Client: My target is PurS, a subunit of phosphoribosylformylglycinamidine synthase from an unclassified Synechococcus: MPRYQARVLVNLRSSVLDPAGEATRSAAFRLGVDGVSKLRIGKAVELELEAPDEDEARRRLELLSDRLLANPVIENWTLELQQA

My starting design is an antibody Fv: VH: EVQLQESGPSLVKPSQTLSLTCSVTGDSVALSIWSWIRKFPGNKLEYMGYIRPSGITDYHPSLKSRISITRDTSKNQYYLQLNSVTTEDTATYYCARRYSYYWGQGTSVTVSS VL: DIVLTQSPATLSVTPGDSVSLSCRASQSVSNLLHWYQQKSHESPRLLIKYATTLHSGIPSRFSGSGSGTDFTLSINSVETEDFGMYFCQQSFGKLPTFGGGTKLEIK

Predicted starting complex, target first:
């Protein structure tokens, strides 16, 4: 059965405030790094799964992302997939 | 054996709401992404939108103000509502599962006085 | 929105000819481009998935190539049942989109 390597990037929706991102941007100013106009923090979830083909791998990973890995009310997720 | 079947009116008057039902067997409406797609006269396809397992929807930008996709997981059905229709909404409407070998047979809807 | 431009709009051929249909994306869609066939009064039928992968049950005379922005569907030795509409569809963006279609018709 084919094995897939996946990365799910989970980020806050752009309309949702990101206090950690803003605090980090302010810290960048204090460090002397000018010109950071926008800074947003998210998470990357890396996993492997076995599936019969890429269609089924994507379907399962989208279900997992939408139900478990992200809070769909305030977060977006994107899926990167490749066959190992 | 996943099967999808569209149902609803074949004729709708301008300014009314088009309501369609997709009945799903062989899979759970709660566990996949389910779509509505339409084909206009002239053979142009438009991906109207979808509903995710979480219940969150995403819609074509030109339809956002008047489209609603909902579901009833207890009946294993999902629905299309398109408000304020015009003759430009005349099309064959399909339900489909995203990443799908599975499409419904389509239902022809004419918007006419 | 990711726009898919298919060319030509119409392709007239004789059975036995080999043909190529083009789909060009307005931005890279990686390999997340799929080809469908649609005959009159039928639902779309998946032919090629992920740019190059032949869907189960599809005759080997169909093949796909390309990645990124330029994609091609090839039909080697067109048969009479192949006439109809052909659409490309991308699944890279949040909202999938279809190309405008290529009509394959008998000369």
């Amino acid at each position: 059965m084919p094995r897939y390597q996946a990365r799910v990037l989970v980020n806050l929706r752009s309309s949702v405030l990101d206090p950690a991102g803003e605090a980090t941007r302010s810290a960048a100013f204090r460090l002397g790094v000018d010109g950071v106009s926008k800074l947003r923090i998210g998470k990357a979830v890396e996993l492997e799964l076995e599936a019969p083909d890429e269609d089924e791998a994507r379907r399962r990973l989208e279900l997992l992302s939408d139900r478990l890995l992200a809070n769909p009310v305030i977060e977006n997720w994107t899926l990167e997939l490749q066959q190992a | 054996e996943v099967q999808l079947q569209e149902s609803g009116p074949s004729l709708v008057k301008p300014s009314q709401t088009l309501s369609l039902t997709c009945s799903v067997t062989g899979d759970s409406v709660a566990l996949s992404i389910w779509s509505w797609i339409r084909k206009f006269p002239g053979n142009k396809l438009e991906y109207m939108g979808y509903i995710r397992p979480s219940g969150i929807t995403d819609y074509h930008p030109s339809l956002k103000s008047r489209i609603s996709i909902t579901r009833d997981t207890s009946k294993n059905q999902y629905y299309l509502q398109l408000n304020s229709v015009t003759t430009e909404d005349t099309a064959t409407y399909y339900c489909a599962r995203r990443y799908s070998y599975y499409w419904g047979q389509g239902t022809s809807v004419t918007v006419s006085s | 929105d990711i726009v898919l431009t298919q060319s030509p709009a119409t392709l007239s051929v004789t059975p036995g000819d080999s043909v190529s249909l083009s789909c060009r994306a307005s931005q890279s869609v990686s390999n997340l481009l799929h080809w469908y066939q649609q005959k009159s009064h039928e639902s779309p039928r998946l032919l090629i998935k992920y740019a190059t992968t032949l869907h189960s049950g599809i005759p080997s005379r169909f093949s796909g190539s390309g990645s990124g922005t330029d994609f091609t569907l090839s039909i080697n030795s067109v048969e009479t049942e192949d006439f109809g509409m052909y659409f490309c569809q991308q699944s890279f963006g949040k909202l999938p989109t279809f190309g405008g279609g290529t009509k394959l018709e008998i000369k």

How does it sit on the target?

Consultant: Every structure and binding effect here is computed, not measured. Numbering runs sequentially along each chain rather than following an antibody scheme.

The Fv covers a charged, mostly helical surface. At one end, VL K49 and Y50 and VH Y101 gather around target D55. In the middle, VH S32 hydrogen-bonds to target R59, and VH Y99 to target E62. At the other end, VH L31 lies against target L63, while CDR-H2 covers target D66, R67 and P72.

Client: Besides that contact between VH L31 and target L63, VL Y50 rests on target E54 and R58 and hydrogen-bonds to D55. Should VH L31R + VL Y50F be avoided?

Consultant: Yes, predicted binding drops sharply, and no reliable bound arrangement emerges. Placing a charge against a leucine could hurt, as could removing the hydroxyl that bonds to target D55, but the two effects can't be separated. The starting design remains the template.

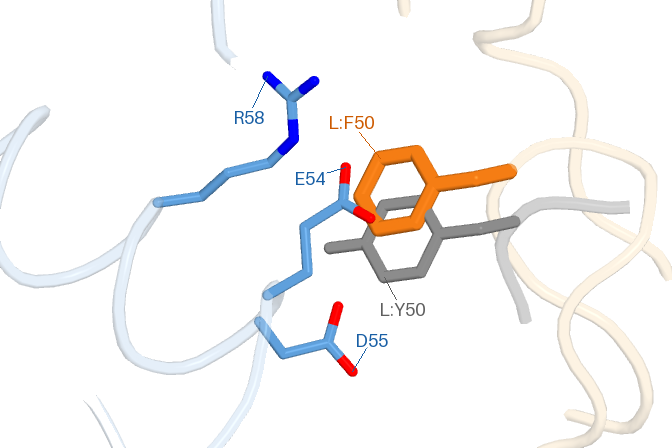
VL Y50F beside target E54, D55 and R58, with the old side chain gray, the new one orange and target residues blue. In every panel, a dashed line is a polar contact in that particular model; the discussion ignores those that don't recur across predictions.

Client: VL T52, in CDR-L2, has no stable contact with the target. For the VL T52S variant, which way does binding move?

Consultant: Neither way, by prediction. Serine makes no lasting contact either, so the lost methyl group probably matters little. The template stays.

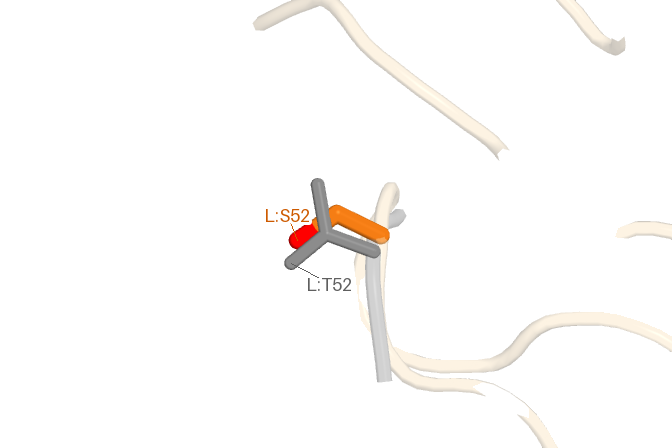
VL T52S, with no target residue near enough to draw.

Client: VH Y99, in CDR-H3, lies against target R58 and E62 and hydrogen-bonds to the latter. True or false: VH Y99H strengthens binding.

Consultant: True, predicted binding improves, and this becomes the template. Histidine, a smaller polar ring, keeps the contact with target R58 and the bond to E62. Elsewhere, VL K49 stops pressing against target D55, and VL K94 is no longer near the like-charged target R13. Less repulsion might help, but the contacts offer no clear explanation.

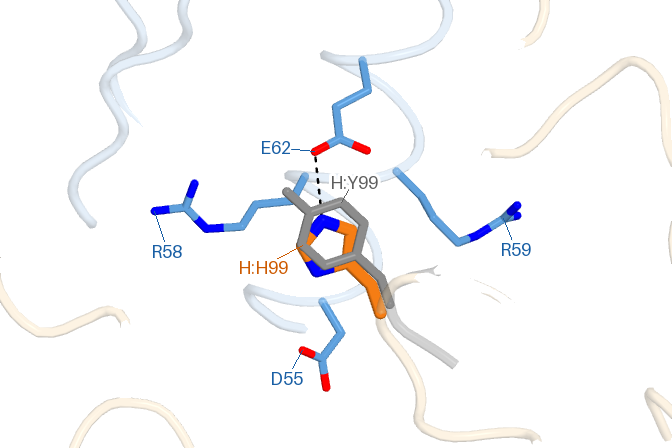
VH Y99H with target D55, R58, R59 and E62.

Client: VH Y101 now both touches and hydrogen-bonds to target D55. I'm tempted to drop VH Y101E from the panel. Would that mean missing a better binder?

Consultant: No, it is predicted to bind about the same, so the template is unchanged. Glutamate gives up both interactions and puts a negative charge near target D55. That this costs so little suggests the tyrosine contributes little.

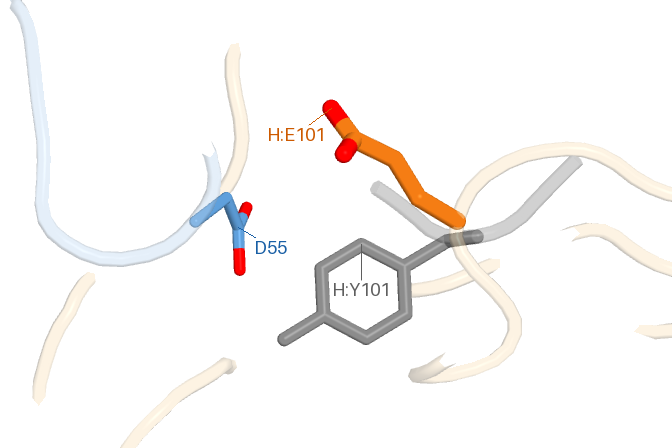
VH Y101E next to target D55.

Client: VL N31, in CDR-L1, has no regular partner on the target. Does VL N31Y give better affinity than the template has?

Consultant: Yes, better predicted affinity, and the mutation is carried forward. Tyrosine leans on target E54 and hydrogen-bonds to E54 and R58. It probably spans a gap that asparagine cannot, and its hydroxyl, able to donate and accept hydrogen bonds, suits neighbouring acidic and basic residues.

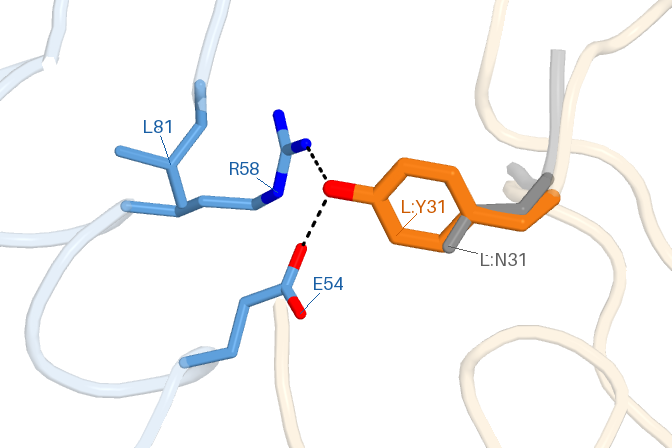
VL N31Y with target E54, R58 and L81.

Client: VH A30, in CDR-H1, only grazes target L63. Should VH A30T be avoided?

Consultant: Not necessarily; it's predicted to be neutral. A hydrogen bond involving the backbone forms with target R67, but may only replace one to water. The template keeps alanine.

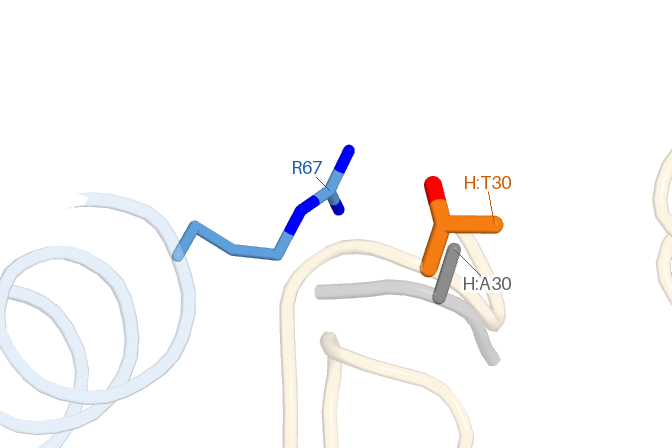
VH A30T beside target R67.

Client: Neither VH T57 in CDR-H2 nor VL F92 in CDR-L3 consistently touches the target. For VH T57S + VL F92Q, what is the direction of any change in binding?

Consultant: Upward: computed binding improves, and both mutations join the template. Neither new residue settles against the target, so direct contacts don't explain the gain, and neither mutation can be credited alone.

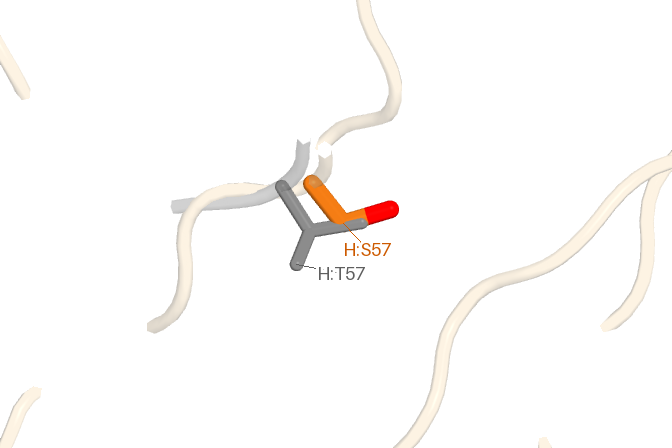
VH T57S, with no target residue close enough to show.

Client: VH A30 still just brushes target L63, and VL T52 still lacks a partner. True or false: VH A30T + VL T52S strengthens binding.

Consultant: False; predicted binding is essentially unchanged, as with each mutation separately. The threonine only skims target L63 and R67, without its earlier hydrogen bond, which suggests that bond is marginal. The serine finds no partner, and the template stays.

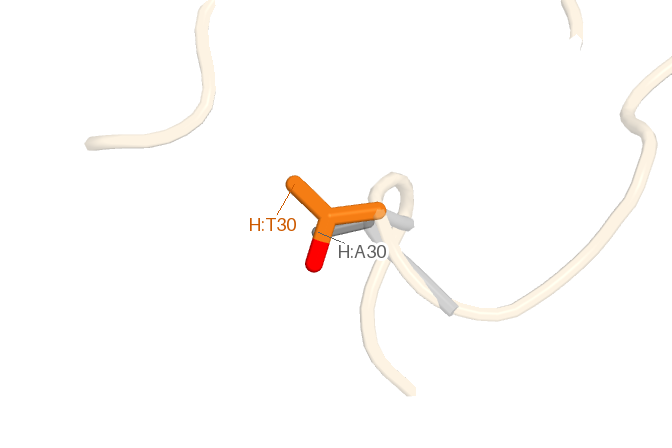
VH A30T, with no target residue within drawing range.

Client: VH R52 lies against target D66 and forms a salt bridge with it, but sits near the positive target R13. VH Y101 now hardly reaches target D55, while VL T52 and P96 have no stable contacts. If I drop VH R52K + VH Y101G + VL T52S + VL P96W, would I miss a better binder?

Consultant: Yes, keep it; it is predicted to bind better, and all four mutations enter the template. The lysine stays against target D66 and near R13, but without the salt bridge. The other three new residues make no persistent target contact. The contacts don't account for the improvement, and no single mutation can claim it.

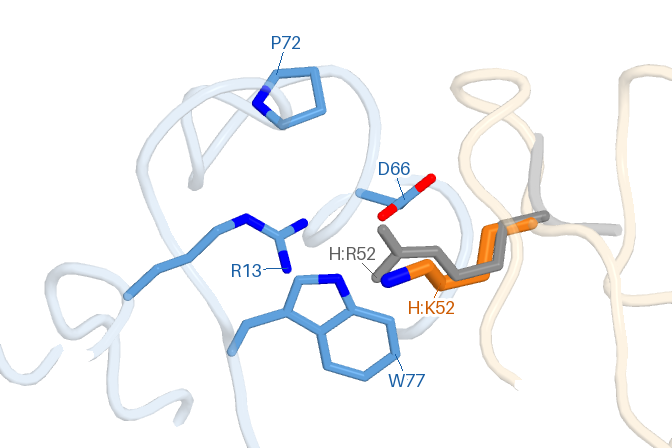
VH R52K among target R13, D66, P72 and W77.

Client: VH L31 still rests on target L63. Does VH L31F give better affinity than the template has?

Consultant: No, about equal predicted affinity. Phenylalanine rests on the same target leucine, so either hydrophobic side chain seems to serve, with no reward for extra bulk. The template keeps VH L31.

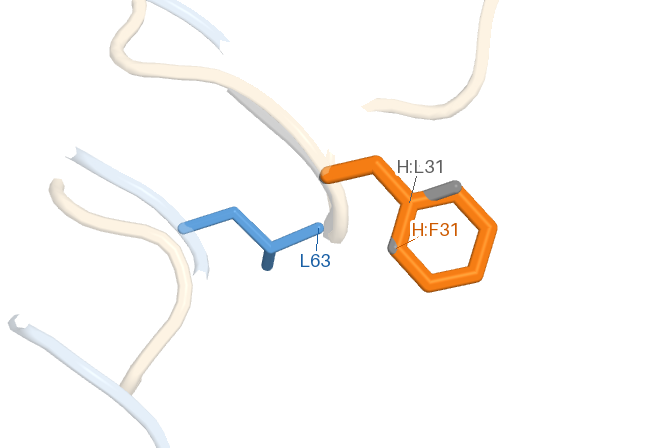
VH L31F against target L63.

Client: In the template, VH D27 forms a salt bridge with target R59, VH L31 meets target L63, and VH I33 meets target E62. The framework residue VL K49 touches target D55 and pairs with its charge. Should VH D27E + VH L31P + VH I33P + VL K49Y be avoided?

Consultant: Yes, predicted binding falls steeply, and the Fv has no dependable placement on the target. Two prolines may distort CDR-H1, and tyrosine cannot replace lysine's charge at target D55, though the blame can't be apportioned. The template stands.

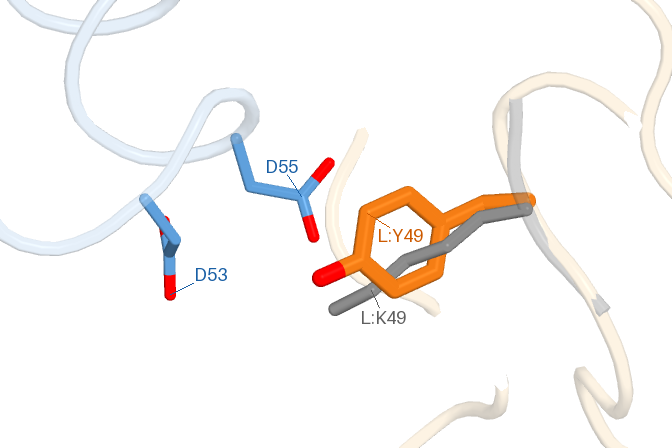
VL K49Y near target D53 and D55, with the variant laid onto the earlier design's pose.

Client: VH P53, in CDR-H2, nestles against target L63, D66 and R67. For the VH P53A variant, which way does binding go?

Consultant: Downward: modelled binding deteriorates greatly, so proline stays. Alanine trades that packing for backbone hydrogen bonds with target D66 and R67. Target R67 also gains a backbone hydrogen bond with VH A30 and a like-charged neighbour in VH R71, while VH H99 loses its packing against target E62. The proline ring probably both fills this spot and stiffens the loop, and the added hydrogen bonds don't compensate.

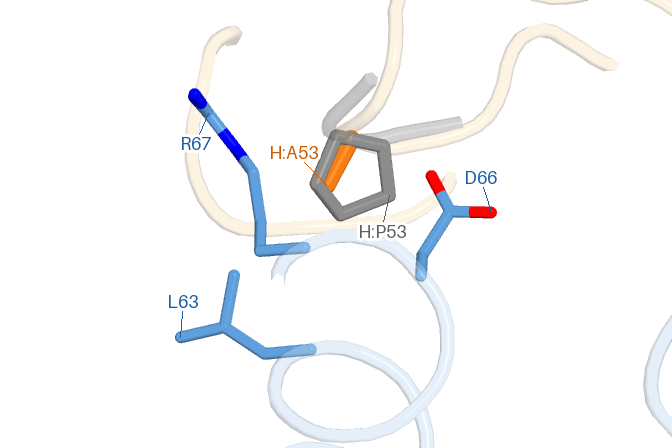
VH P53A with target L63, D66 and R67.

Client: VH H99 now contacts target D55, R58, R59 and E62, with a hydrogen bond to E62. True or false: the reversion VH H99Y strengthens binding.

Consultant: False; computed binding is essentially unchanged, and histidine stays. Tyrosine makes the same contacts, and VH R98 gains a salt bridge to target E62. Histidine's earlier advantage apparently depends on the surrounding sequence, since either ring works here.

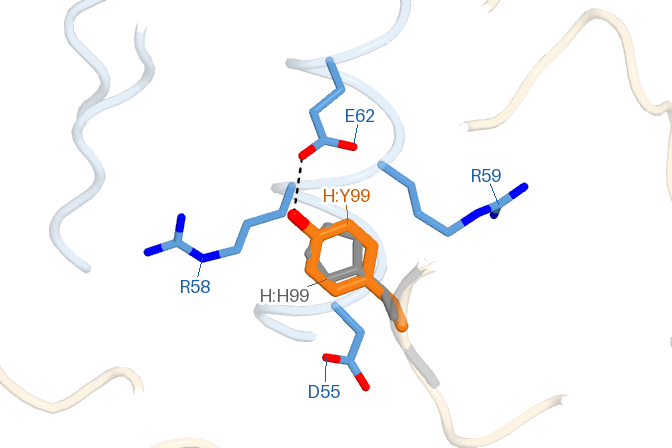
VH H99Y with target D55, R58, R59 and E62.

Client: VH H99 has those same contacts, VL Y31 bonds to target E54 and R58, and VH G101 and VL L54 have no firm partners. I'm tempted to drop VH H99Y + VH G101F + VL Y31N + VL L54R. Would I lose a better binder?

Consultant: No, drop it; predicted binding declines severely, and the template holds. VH Y99 touches target R58 and E62 without the hydrogen bond, VH F101 meets target D55, and neither VL N31 nor VL R54 engages the target. VH K52 gains a salt bridge to target D66, and VL K94 lies against target W77 and bonds to its backbone, yet these don't rescue the design. Losing VL Y31 is a plausible cause, given its earlier benefit alone, but the other mutations may contribute.

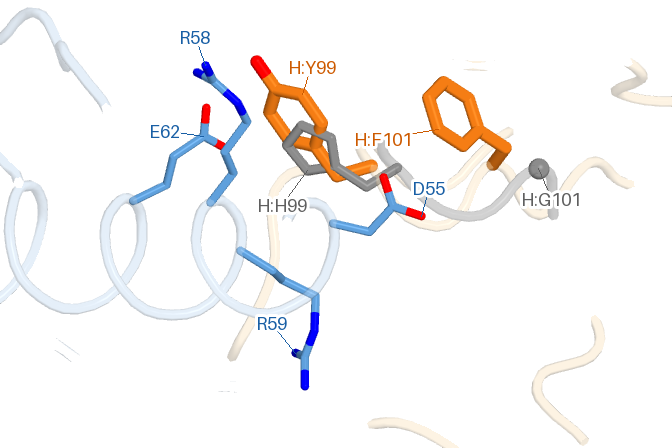
VH H99Y and VH G101F with target D55, R58, R59 and E62.

Client: VH I33 touches target E62, and VH R97 lies against target R59 despite their like charges. VL K49 has its salt bridge to target D55, while VL Y50 bonds to that aspartate and also covers target E54 and R58. Does VH I33Y + VH R97Q + VL K49N + VL Y50N give better affinity than the template has?

Consultant: No, far poorer predicted affinity, with no trustworthy complex to read contacts from. The short, neutral asparagines probably loosen the hold on target D55, and the bulkier VH Y33 may crowd the interface. Any relief from removing the charge of VH R97 is hidden in the combination. None of these mutations is kept.

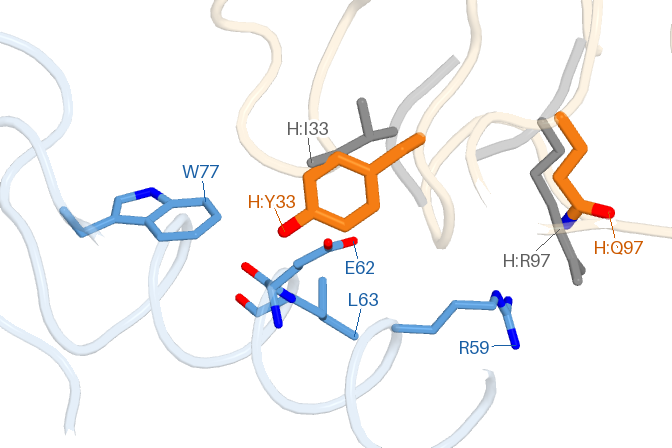
VH I33Y and VH R97Q near target R59, E62, L63 and W77, with the variant laid onto the earlier design's pose.

Client: Which design comes out best overall?

Consultant: The one carrying VH R52K + T57S + Y99H + Y101G and VL N31Y + T52S + F92Q + P96W. It is predicted to bind far better than the start, and its interface is modelled with confidence. Its sequence is: VH: EVQLQESGPSLVKPSQTLSLTCSVTGDSVALSIWSWIRKFPGNKLEYMGYIKPSGISDYHPSLKSRISITRDTSKNQYYLQLNSVTTEDTATYYCARRHSGYWGQGTSVTVSS VL: DIVLTQSPATLSVTPGDSVSLSCRASQSVSYLLHWYQQKSHESPRLLIKYASTLHSGIPSRFSGSGSGTDFTLSINSVETEDFGMYFCQQSQGKLWTFGGGTKLEIK

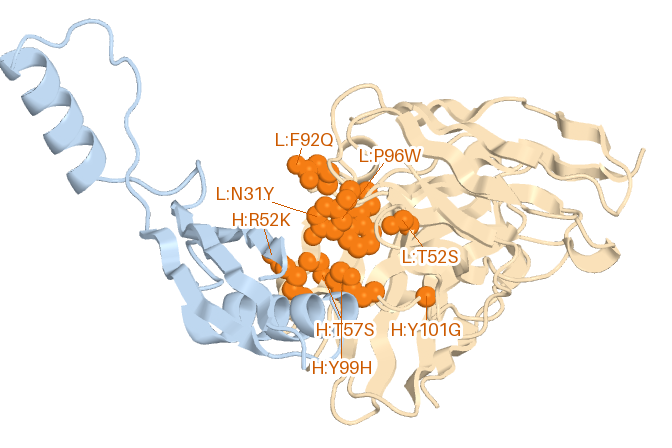
The whole final complex, with the target pale blue, the binder pale orange and side chains that differ from the start as orange spheres.

Client: So what does this target want from a binder?

Consultant: Around target E54, D55 and R58, the predictions favor side chains that both pack and make polar bonds: tyrosines at VL 31 and 50 and lysine at VL 49, with VH S100 also bonding to D55. Of these, only VL Y31 is supported by a single mutation.

In the middle, VH D27 and S32 give target R59 an acidic and a hydroxyl partner. Target E62 takes packing from VH I33 and a hydrogen-bonding ring, histidine or tyrosine, at VH 99. Around target L63 and D66, the predictions favor leucine or phenylalanine at VH 31 and especially proline at VH 53, flanked by VH K52 and the hydrogen-bonding VH S54. VH 30, VH 101 and VL 52 appear more tolerant.

They argue against trading the packing of VH P53 for hydrogen bonds, and against combinations that put arginine or proline at VH 31 or strip the VL side chains facing target E54, D55 and R58.